# Reading a nanobody interface with a phage protein

The target is a phage protein from bacteria: MTHEAILNQLGYTPNEALSLQLARIEDNTQGYEKIIKHILDLHEALKTDESYVAMSNSNDYFKIKIDATGEISASDAMEKINHFADKYKVNLQKVEGKPTYYILGFAA

The starting binder is a nanobody: QVQLQESGGGLVQPGGSLRLSCAASGFKLGEFSMSWVRQAPEKGLEWVSTITYNGDSTYYKDSVKGRFTVSRDNAKNTLYLQMNSLKPEDAAQYYCARGAVREDIGLFGDDDLRGQGTQVTVSS

Modelled complex:
């Protein structure tokens, strides 16, 4: 997939600065090519829970943000995230005190 | 610790100018694209400008084009925003943020790196 396609699917309007930011995440994410499609599929699945995947602006990872307004939607989002991580062998890092995870990469 | 600190805000008359600074510590500014965002009272966060890591490309919200100039001095680890021809609608708390933040401002959260902000007030 092109950087433009990935950025569009994640809800960005592509430009050079965003493409460079995405390239840094690609370089920093273990096994990126093995998991990028699954990350995008997770993003699409989280939409029904008002949650999403985005590029972090604090480090060079994708982040998963649970932004659900209800307890059921938040629990559903968390279930999807855990299933994604278990199924595709993806290491996540929880952000202290926030409903946010960094996608560190493929664990093997 | 990774930190951003804004300065240079103040009170100006319409048509006046201000130069904002953003000092980075704990990381090399020259490795990242940087953005200016702002928030007026009781309003959401609004993207203002982005500059690429090396300064080769700059982007502006349409309403500030020709009036604002974003720049960086990577050797001093500092980002700048020159604001000319200031209007009352430019009054806001201004923040620098790491990364290319634009029409995707809604994806920028409290988990994302930014400073505490500097106040710009434009009054007649």
């Amino acid at each position: 997939m092109t950087h433009e396609a990935i950025l569009n699917q994640l809800g960005y309007t592509p430009n050079e600065a965003l493409s460079l930011q995405l390239a840094r995440i690609e370089d920093n994410t273990q096994g990126y090519e093995k998991i990028i499609k699954h990350i995008l599929d997770l993003h699409e699945a989280l939409k029904t829970d008002e949650s999403y995947v985005a590029m972090s602006n604090s480090n060079d990872y994708f982040k998963i943000k649970i932004d659900a307004t209800g307890e059921i939607s938040a629990s559903d989002a968390m279930e999807k995230i855990n299933h994604f991580a278990d199924k595709y062998k993806v290491n996540l890092q929880k952000v202290e005190g926030k409903p946010t995870y960094y996608i560190l990469g493929f664990a093997a | 610790q990774v930190q951003l600190q804004e300065s240079g805000g103040g009170l100006v008359q319409p048509g006046g100018s201000l130069r904002l600074s953003c000092a980075a510590s704990g990381f090399k500014l020259g490795e990242f694209s940087m953005s200016w965002v702002r928030q007026a009272p009781e309003k959401g966060l609004e993207w203002v400008s982005t500059i690429t890591y090396n300064g080769d490309s700059t982007y502006y919200k349409d309403s500030v084009k020709g009036r604002f100039t974003v720049s960086r001095d990577n050797a001093k680890n500092t980002l700048y925003l020159q604001m000319n021809s200031l209007k009352p609608e430019d009054a806001a708390q201004y923040y620098c943020a790491r990364g290319a933040v634009r029409e995707d401002i809604g994806l920028f959260g409290d988990d994302d790196l930014r400073g505490q902000g500097t106040q710009v007030t434009v009054s007649s």

The site on the target includes a helical surface carrying Glu16, Ala17, Leu18, Leu20 and Arg24, a patch around Tyr12, Tyr52 and Ala54, a polar loop from Ser56 to Asp60, and a positively charged cluster of Lys63, Lys65 and Lys98.

All structures here are modeled, and every verdict on binding is a prediction from a computed score, not a measurement. Each variant is compared with the template, the best design so far. Residues are numbered sequentially along each chain, without an antibody numbering scheme.

## 1. Asp104→Trp

Asp104→Trp, in the binder's CDR3 loop, is predicted to weaken binding greatly. The aspartate rests against the target's Tyr12, whereas the tryptophan variant cannot be placed on the target with confidence. Aromatic rings often pair well, but this one may be too bulky for the space.

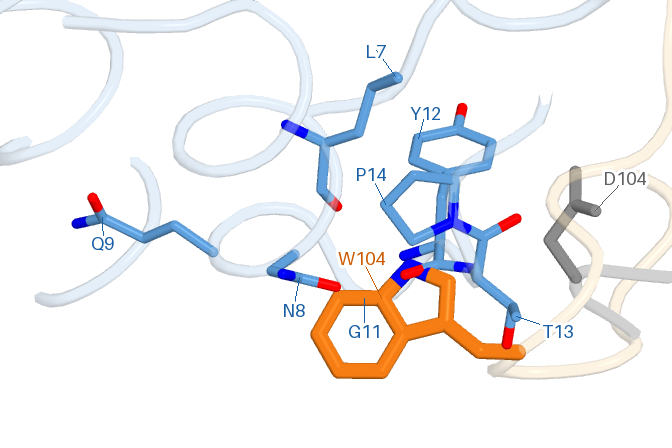
Asp104→Trp overlaid on the template's pose near target Gly11, Tyr12 and Thr13, with the old side chain in gray, the new one in orange and target residues in blue. Only one of the repeated predictions is pictured each time, with dashes for its possible hydrogen bonds; the text follows the consensus of the predictions, so the two can differ.

## 2. Glu31→Asn

With Glu31→Asn in CDR1, the design ranks worse. Glu31 hydrogen-bonds through its backbone to the target's Arg24, and the variant has no reliable pose. Asparagine offers the same backbone, so the cost may come from removing a negative charge near the arginine.

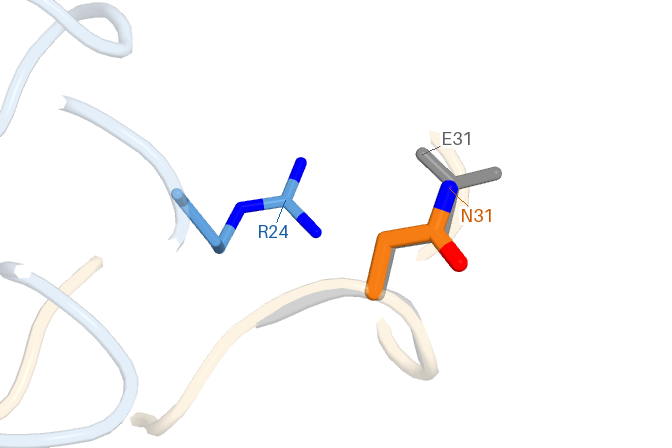
Glu31→Asn beside target Arg24, with the variant overlaid on the template's pose.

## 3. Gly106→Tyr

The CDR3 mutation Gly106→Tyr is inferior by the score. The glycine only grazes the target's Tyr52, and adding a ring leaves the binder's placement uncertain. A large side chain may disturb a loop shape that glycine adopts easily.

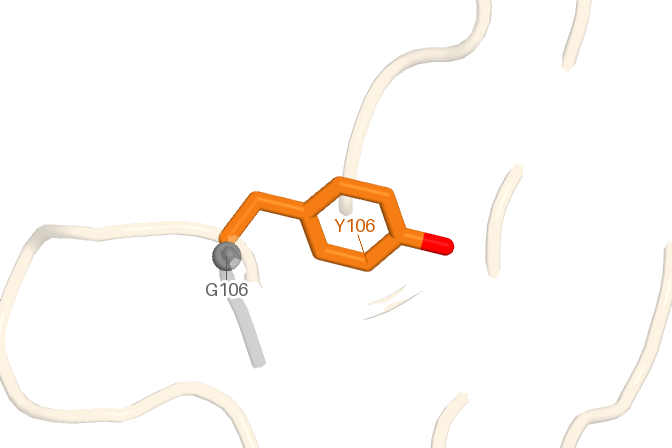
Gly106→Tyr, with no target residue close enough to be drawn.

## 4. Asp110→Thr + Asp111→Glu

Together, Asp110→Thr + Asp111→Glu rank far worse. In the template, these CDR3 aspartates face the target's lysines. Asp110 forms a salt bridge with Lys65 and contacts Lys98, while Asp111 pairs with Lys63 and Lys65.

No convincing complex emerges for the variant. Threonine removes a charge and glutamate pushes another farther out, so either could upset the pairing.

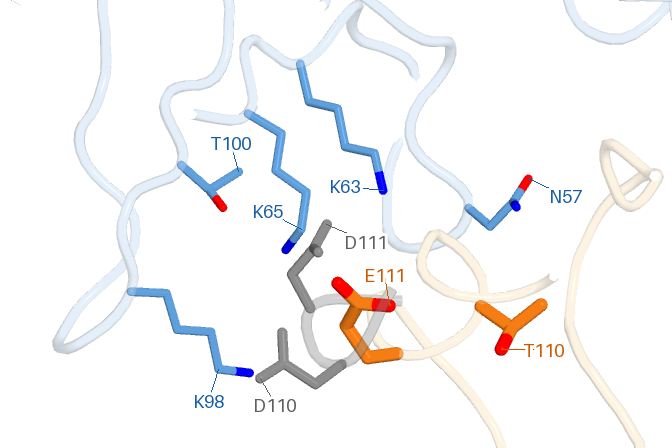
Asp110→Thr + Asp111→Glu overlaid on the template's pose, near target Lys63, Lys65 and Lys98.

## 5. Leu107→Tyr

Leu107→Tyr is predicted to weaken binding. This CDR3 leucine nestles against the target's Tyr12, Tyr52 and Ala54, and its backbone hydrogen-bonds to target Lys63. With tyrosine, the pose becomes unreliable, perhaps because a rigid ring fits the patch less readily.

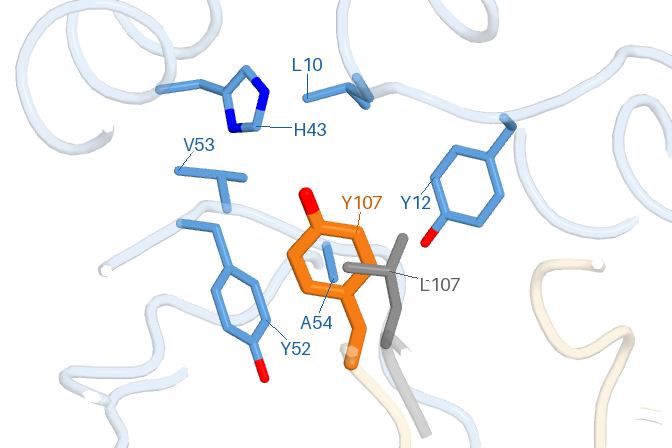
Leu107→Tyr among target Leu10, Tyr12, Tyr52 and Ala54.

## 6. Arg98→Thr

Arg98→Thr, at the base of CDR3, ranks far worse. The arginine hydrogen-bonds to the backbone of the target's Ser58, while the variant finds no dependable placement. Threonine is probably too short to reach that loop, and it may also support CDR3 less well.

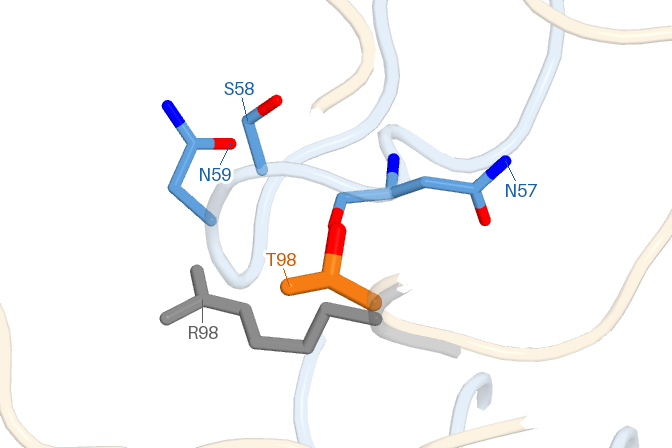
Arg98→Thr beside target Asn57, Ser58 and Asn59.

## 7. Tyr59→Arg

Tyr59→Arg in CDR2 ranks about the same, and the template stays. The tyrosine lies against the target's Asn15, but the arginine meets target Thr69 in a different binding pose. The tie therefore does not show that these side chains can do the same job.

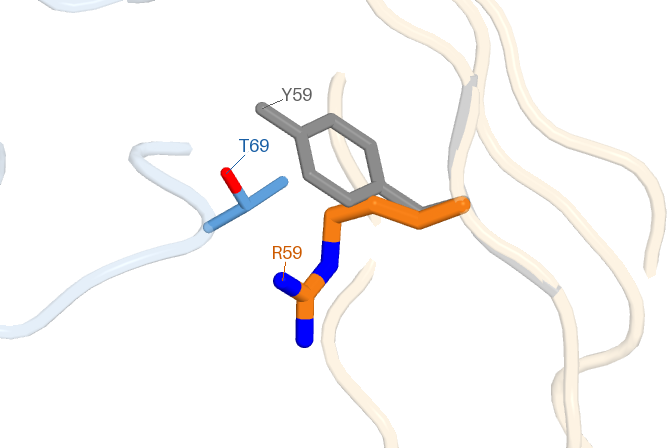
Tyr59→Arg near target Thr69, with the template binder overlaid on the new pose.

## 8. Glu31→Asn + Arg102→Thr

The pair Glu31→Asn + Arg102→Thr is inferior by the score. In the template, Glu31 bonds through its backbone to target Arg24, and Arg102 in CDR3 just brushes target Asn15. The variant gives no trustworthy pose to compare. Since Glu31→Asn already ranks worse alone, this says little about the threonine.

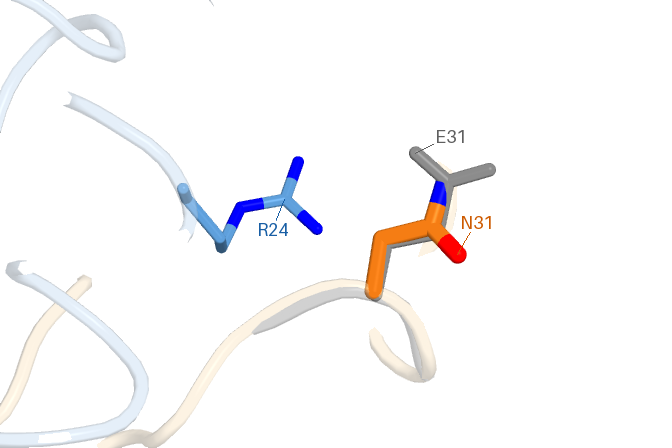
The Glu31→Asn mutation near target Arg24, overlaid on the template's pose.

## 9. Arg102→Tyr

Arg102→Tyr ranks worse. The arginine has only marginal contact with the target's Asn15, yet the tyrosine variant cannot be positioned confidently. The contacts do not explain this result.

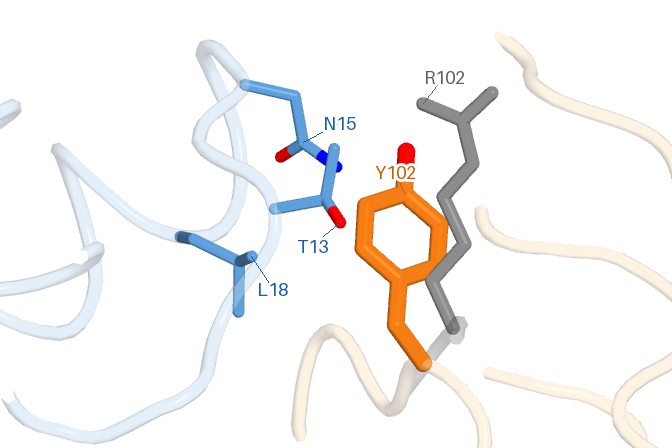
Arg102→Tyr overlaid on the template's pose, near target Thr13, Asn15 and Leu18.

## 10. Arg102→Thr + Gly106→Ser

Arg102→Thr + Gly106→Ser is predicted to strengthen binding greatly, and the variant becomes the template. Both CDR3 positions move from glancing to direct contact: Thr102 sits against the target's Tyr12 and Leu18, and the Ser106 backbone hydrogen-bonds to target Tyr52. The binder's Arg98 and Ala100 gain backbone hydrogen bonds to target Asn57, while Ala100 gives up its bond to target Gln21.

Compact threonine may suit the largely nonpolar surface better than arginine, and serine may steady the loop. Neither is tried alone, so the credit belongs to the pair.

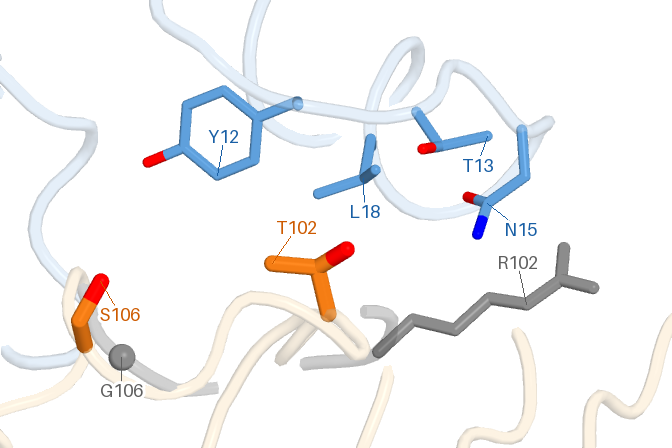
Arg102→Thr + Gly106→Ser with target Tyr12, Thr13, Asn15 and Leu18.

## 11. Tyr53→Trp

Against the new template, Tyr53→Trp in CDR2 ranks worse. Both rings lean on the target's Leu20, so the larger one finds no additional partner. The contacts leave the reason for the drop unclear.

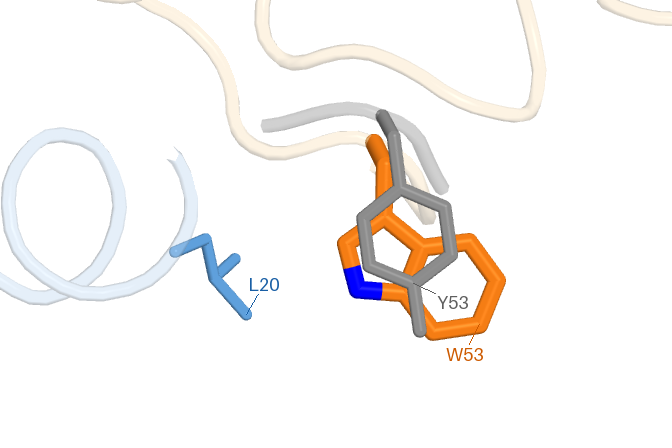
Tyr53→Trp beside target Leu20.

## 12. Tyr59→His

Tyr59→His is predicted to weaken binding. In this template, the tyrosine touches the target's Asn15 and hydrogen-bonds to the backbone of Glu16. Histidine keeps the Asn15 contact but loses the bond, plausibly because it cannot reach as far as the tyrosine hydroxyl. New packing between binder Ser57 and target Glu16 apparently does not compensate.

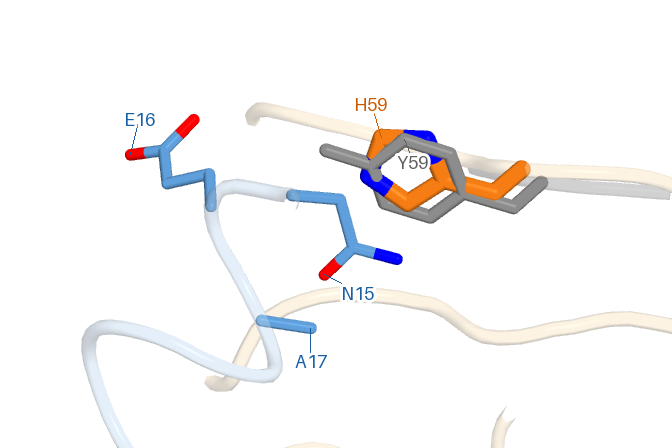
Tyr59→His with target Asn15, Glu16 and Ala17.

## 13. Phe32→Ile + Leu107→Val

Combining Phe32→Ile + Leu107→Val gives an inferior score. In CDR1, Phe32 rests on the target's Arg24, whereas isoleucine only skims Arg24 and Asp60. Val107 keeps the leucine's partners.

Elsewhere, binder Arg98 gains a salt bridge with target Asp60 but approaches the like-charged Arg24, and binder Leu113 loses its packing against target Ser58. The smaller side chains may loosen the fit, though their effects cannot be separated.

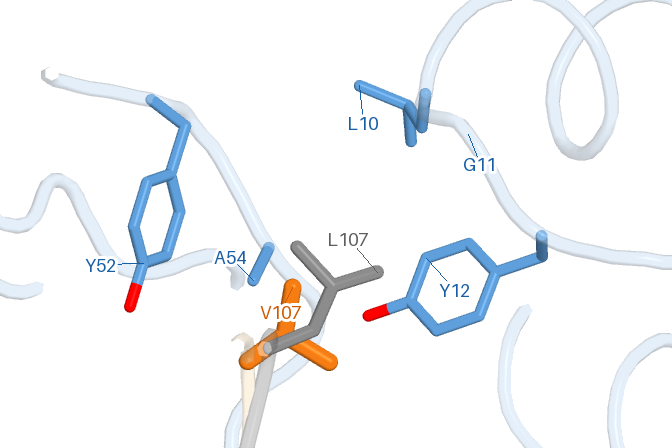
The Leu107→Val mutation among target Tyr12, Tyr52 and Ala54.

## 14. Leu107→Lys

Leu107→Lys ranks better and is carried forward. Lysine retains the contacts with the target's Tyr12 and Ala54 and the backbone bond to Lys63. It trades packing against target Tyr52 for contact with Gly11, including a hydrogen bond to that residue's backbone. Its flexible carbon chain can probably stand in for leucine while its amino group reaches a polar partner.

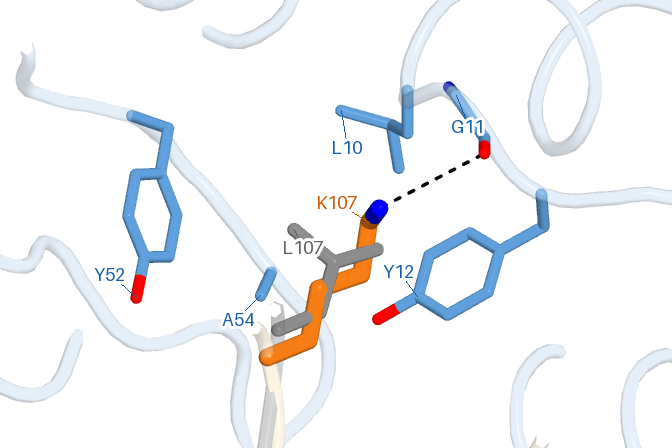
Leu107→Lys with target Gly11, Tyr12, Tyr52 and Ala54.

## 15. Tyr53→Arg + Lys107→Gly

Tyr53→Arg + Lys107→Gly is predicted to weaken binding. The binder adopts another pose, in which position 53 leaves the target's Leu20 to contact Lys47 and hydrogen-bond to its backbone. Gly107 sits away from the Tyr12 patch, making only faint contact around target Lys65 and Lys98. Losing either side chain could have loosened the original arrangement.

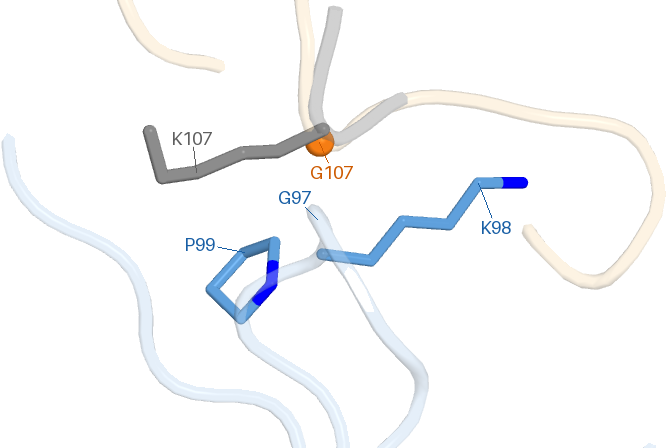
The Lys107→Gly mutation near target Gly97, Lys98 and Pro99, with the template binder overlaid on the new pose.

## 16. Thr52→Val

With Thr52→Val in CDR2, the design ranks far worse. Threonine fits against the target's Glu16, Ala17 and Leu20, and valine loses Leu20. Binder Tyr59 also lets go of target Asn15 and Glu16, and binder Asp110 loses its backbone bond to target Lys98. The side chains are nearly the same size, which suggests that the threonine hydroxyl helps position CDR2.

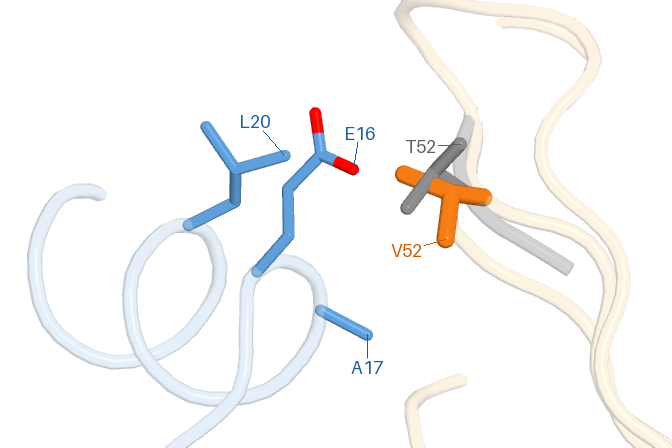
Thr52→Val beside target Glu16, Ala17 and Leu20.

## 17. Thr50→Met + Lys107→Trp

By the score, Thr50→Met + Lys107→Trp is far inferior. Met50 in CDR2 presses on the target's Ala17, which threonine hardly reaches. Trp107 adds contact with target Tyr52 but lacks the lysine's hydrogen bond to Gly11.

Binder Ala100 regains its bond to target Gln21, but binder Thr52 loses target Glu16 and Leu20, and binder Tyr59 loses its bond to Glu16. Added bulk at either position may shift CDR2 away from the helix.

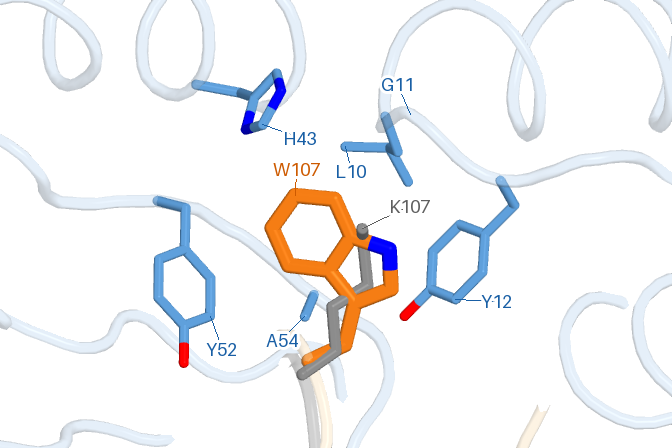
The Lys107→Trp mutation among target Gly11, Tyr12, Tyr52 and Ala54.

## 18. Phe32→Gln

Phe32→Gln is superior by the score and joins the template. Glutamine lies against the target's Arg24, as phenylalanine does. The contacts change instead at binder Arg98, which settles against target Asn57 and Ser58, loses its hydrogen bond to the Ser58 backbone and comes near the like-charged Arg24. A polar amide may suit these charged surroundings better than a nonpolar ring, though the mixed changes give no firm explanation.

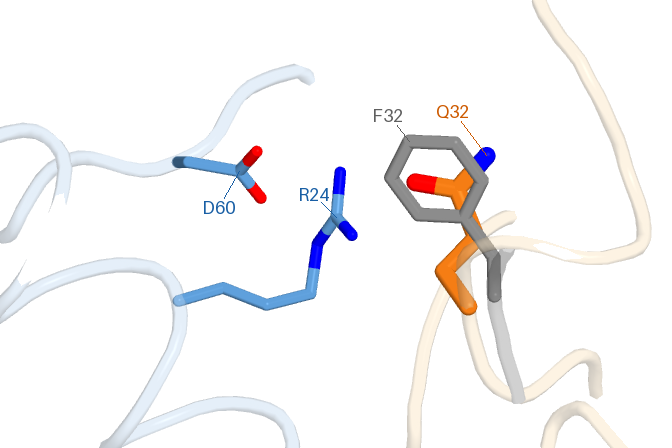
Phe32→Gln with target Arg24 and Asp60.

## 19. Ser33→Phe

Ser33→Phe in CDR1 is predicted to weaken binding sharply. Serine makes only light contact with the target's Ala17 and Leu20, while phenylalanine lodges against Leu20 and Arg24. Binder Tyr53 shifts from Leu20 to Arg24, and binder Thr52 loses target Glu16 and Ala17. Despite new hydrogen bonds from binder Tyr59 and Arg98, the ring seems to cost more by displacing its neighbors than it adds.

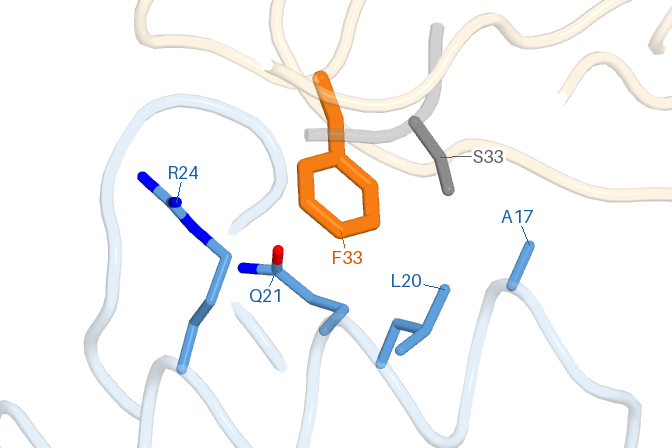
Ser33→Phe near target Ala17, Leu20, Gln21 and Arg24.

## The resulting design

Variant 18 is the best overall and ranks far better than the start. It carries Phe32→Gln + Arg102→Thr + Gly106→Ser + Leu107→Lys, and its interface is predicted with confidence.

Its sequence is: QVQLQESGGGLVQPGGSLRLSCAASGFKLGEQSMSWVRQAPEKGLEWVSTITYNGDSTYYKDSVKGRFTVSRDNAKNTLYLQMNSLKPEDAAQYYCARGAVTEDISKFGDDDLRGQGTQVTVSS

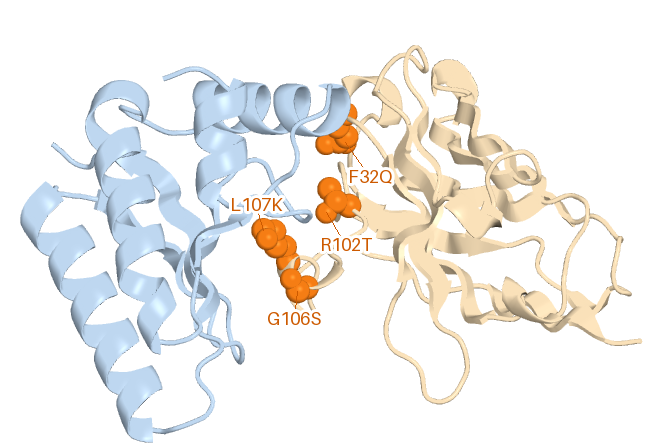
The whole final complex, with the target in pale blue, the binder in pale orange and the side chains that differ from the start as orange spheres.

## What this target wants from a binder

The predictions favor an interface carried largely by CDR3, with acidic side chains facing the target's lysines. In the final model, binder Asp111 pairs with target Lys63 and Lys65, Asp112 pairs with Lys63, and Asp110 rests against Lys98. The binder's long Arg98 lies along the target's polar loop and forms a salt bridge with Asp60, while binder Phe108 and Leu113 cover target Asn57 and Ser58.

Around the target's Tyr12, Leu18 and Tyr52, the favored binder residues are small, polar Thr102 and Ser106, taken together, and a long, flexible lysine at 107. Along the target's helix, the predictions favor keeping binder Thr52, Tyr53 and Tyr59, with a small residue at 33. Glu31 and Gln32 are the preferred binder residues beside target Arg24.

The models argue against new aromatic bulk at binder positions 33, 102, 104, 106 and 107, against shortening Arg98, and against altering Asp110 and Asp111 together. They also advise caution with swaps that look conservative, such as Thr52→Val, and with any new contact that comes at the expense of the fit between CDR2 and the helix.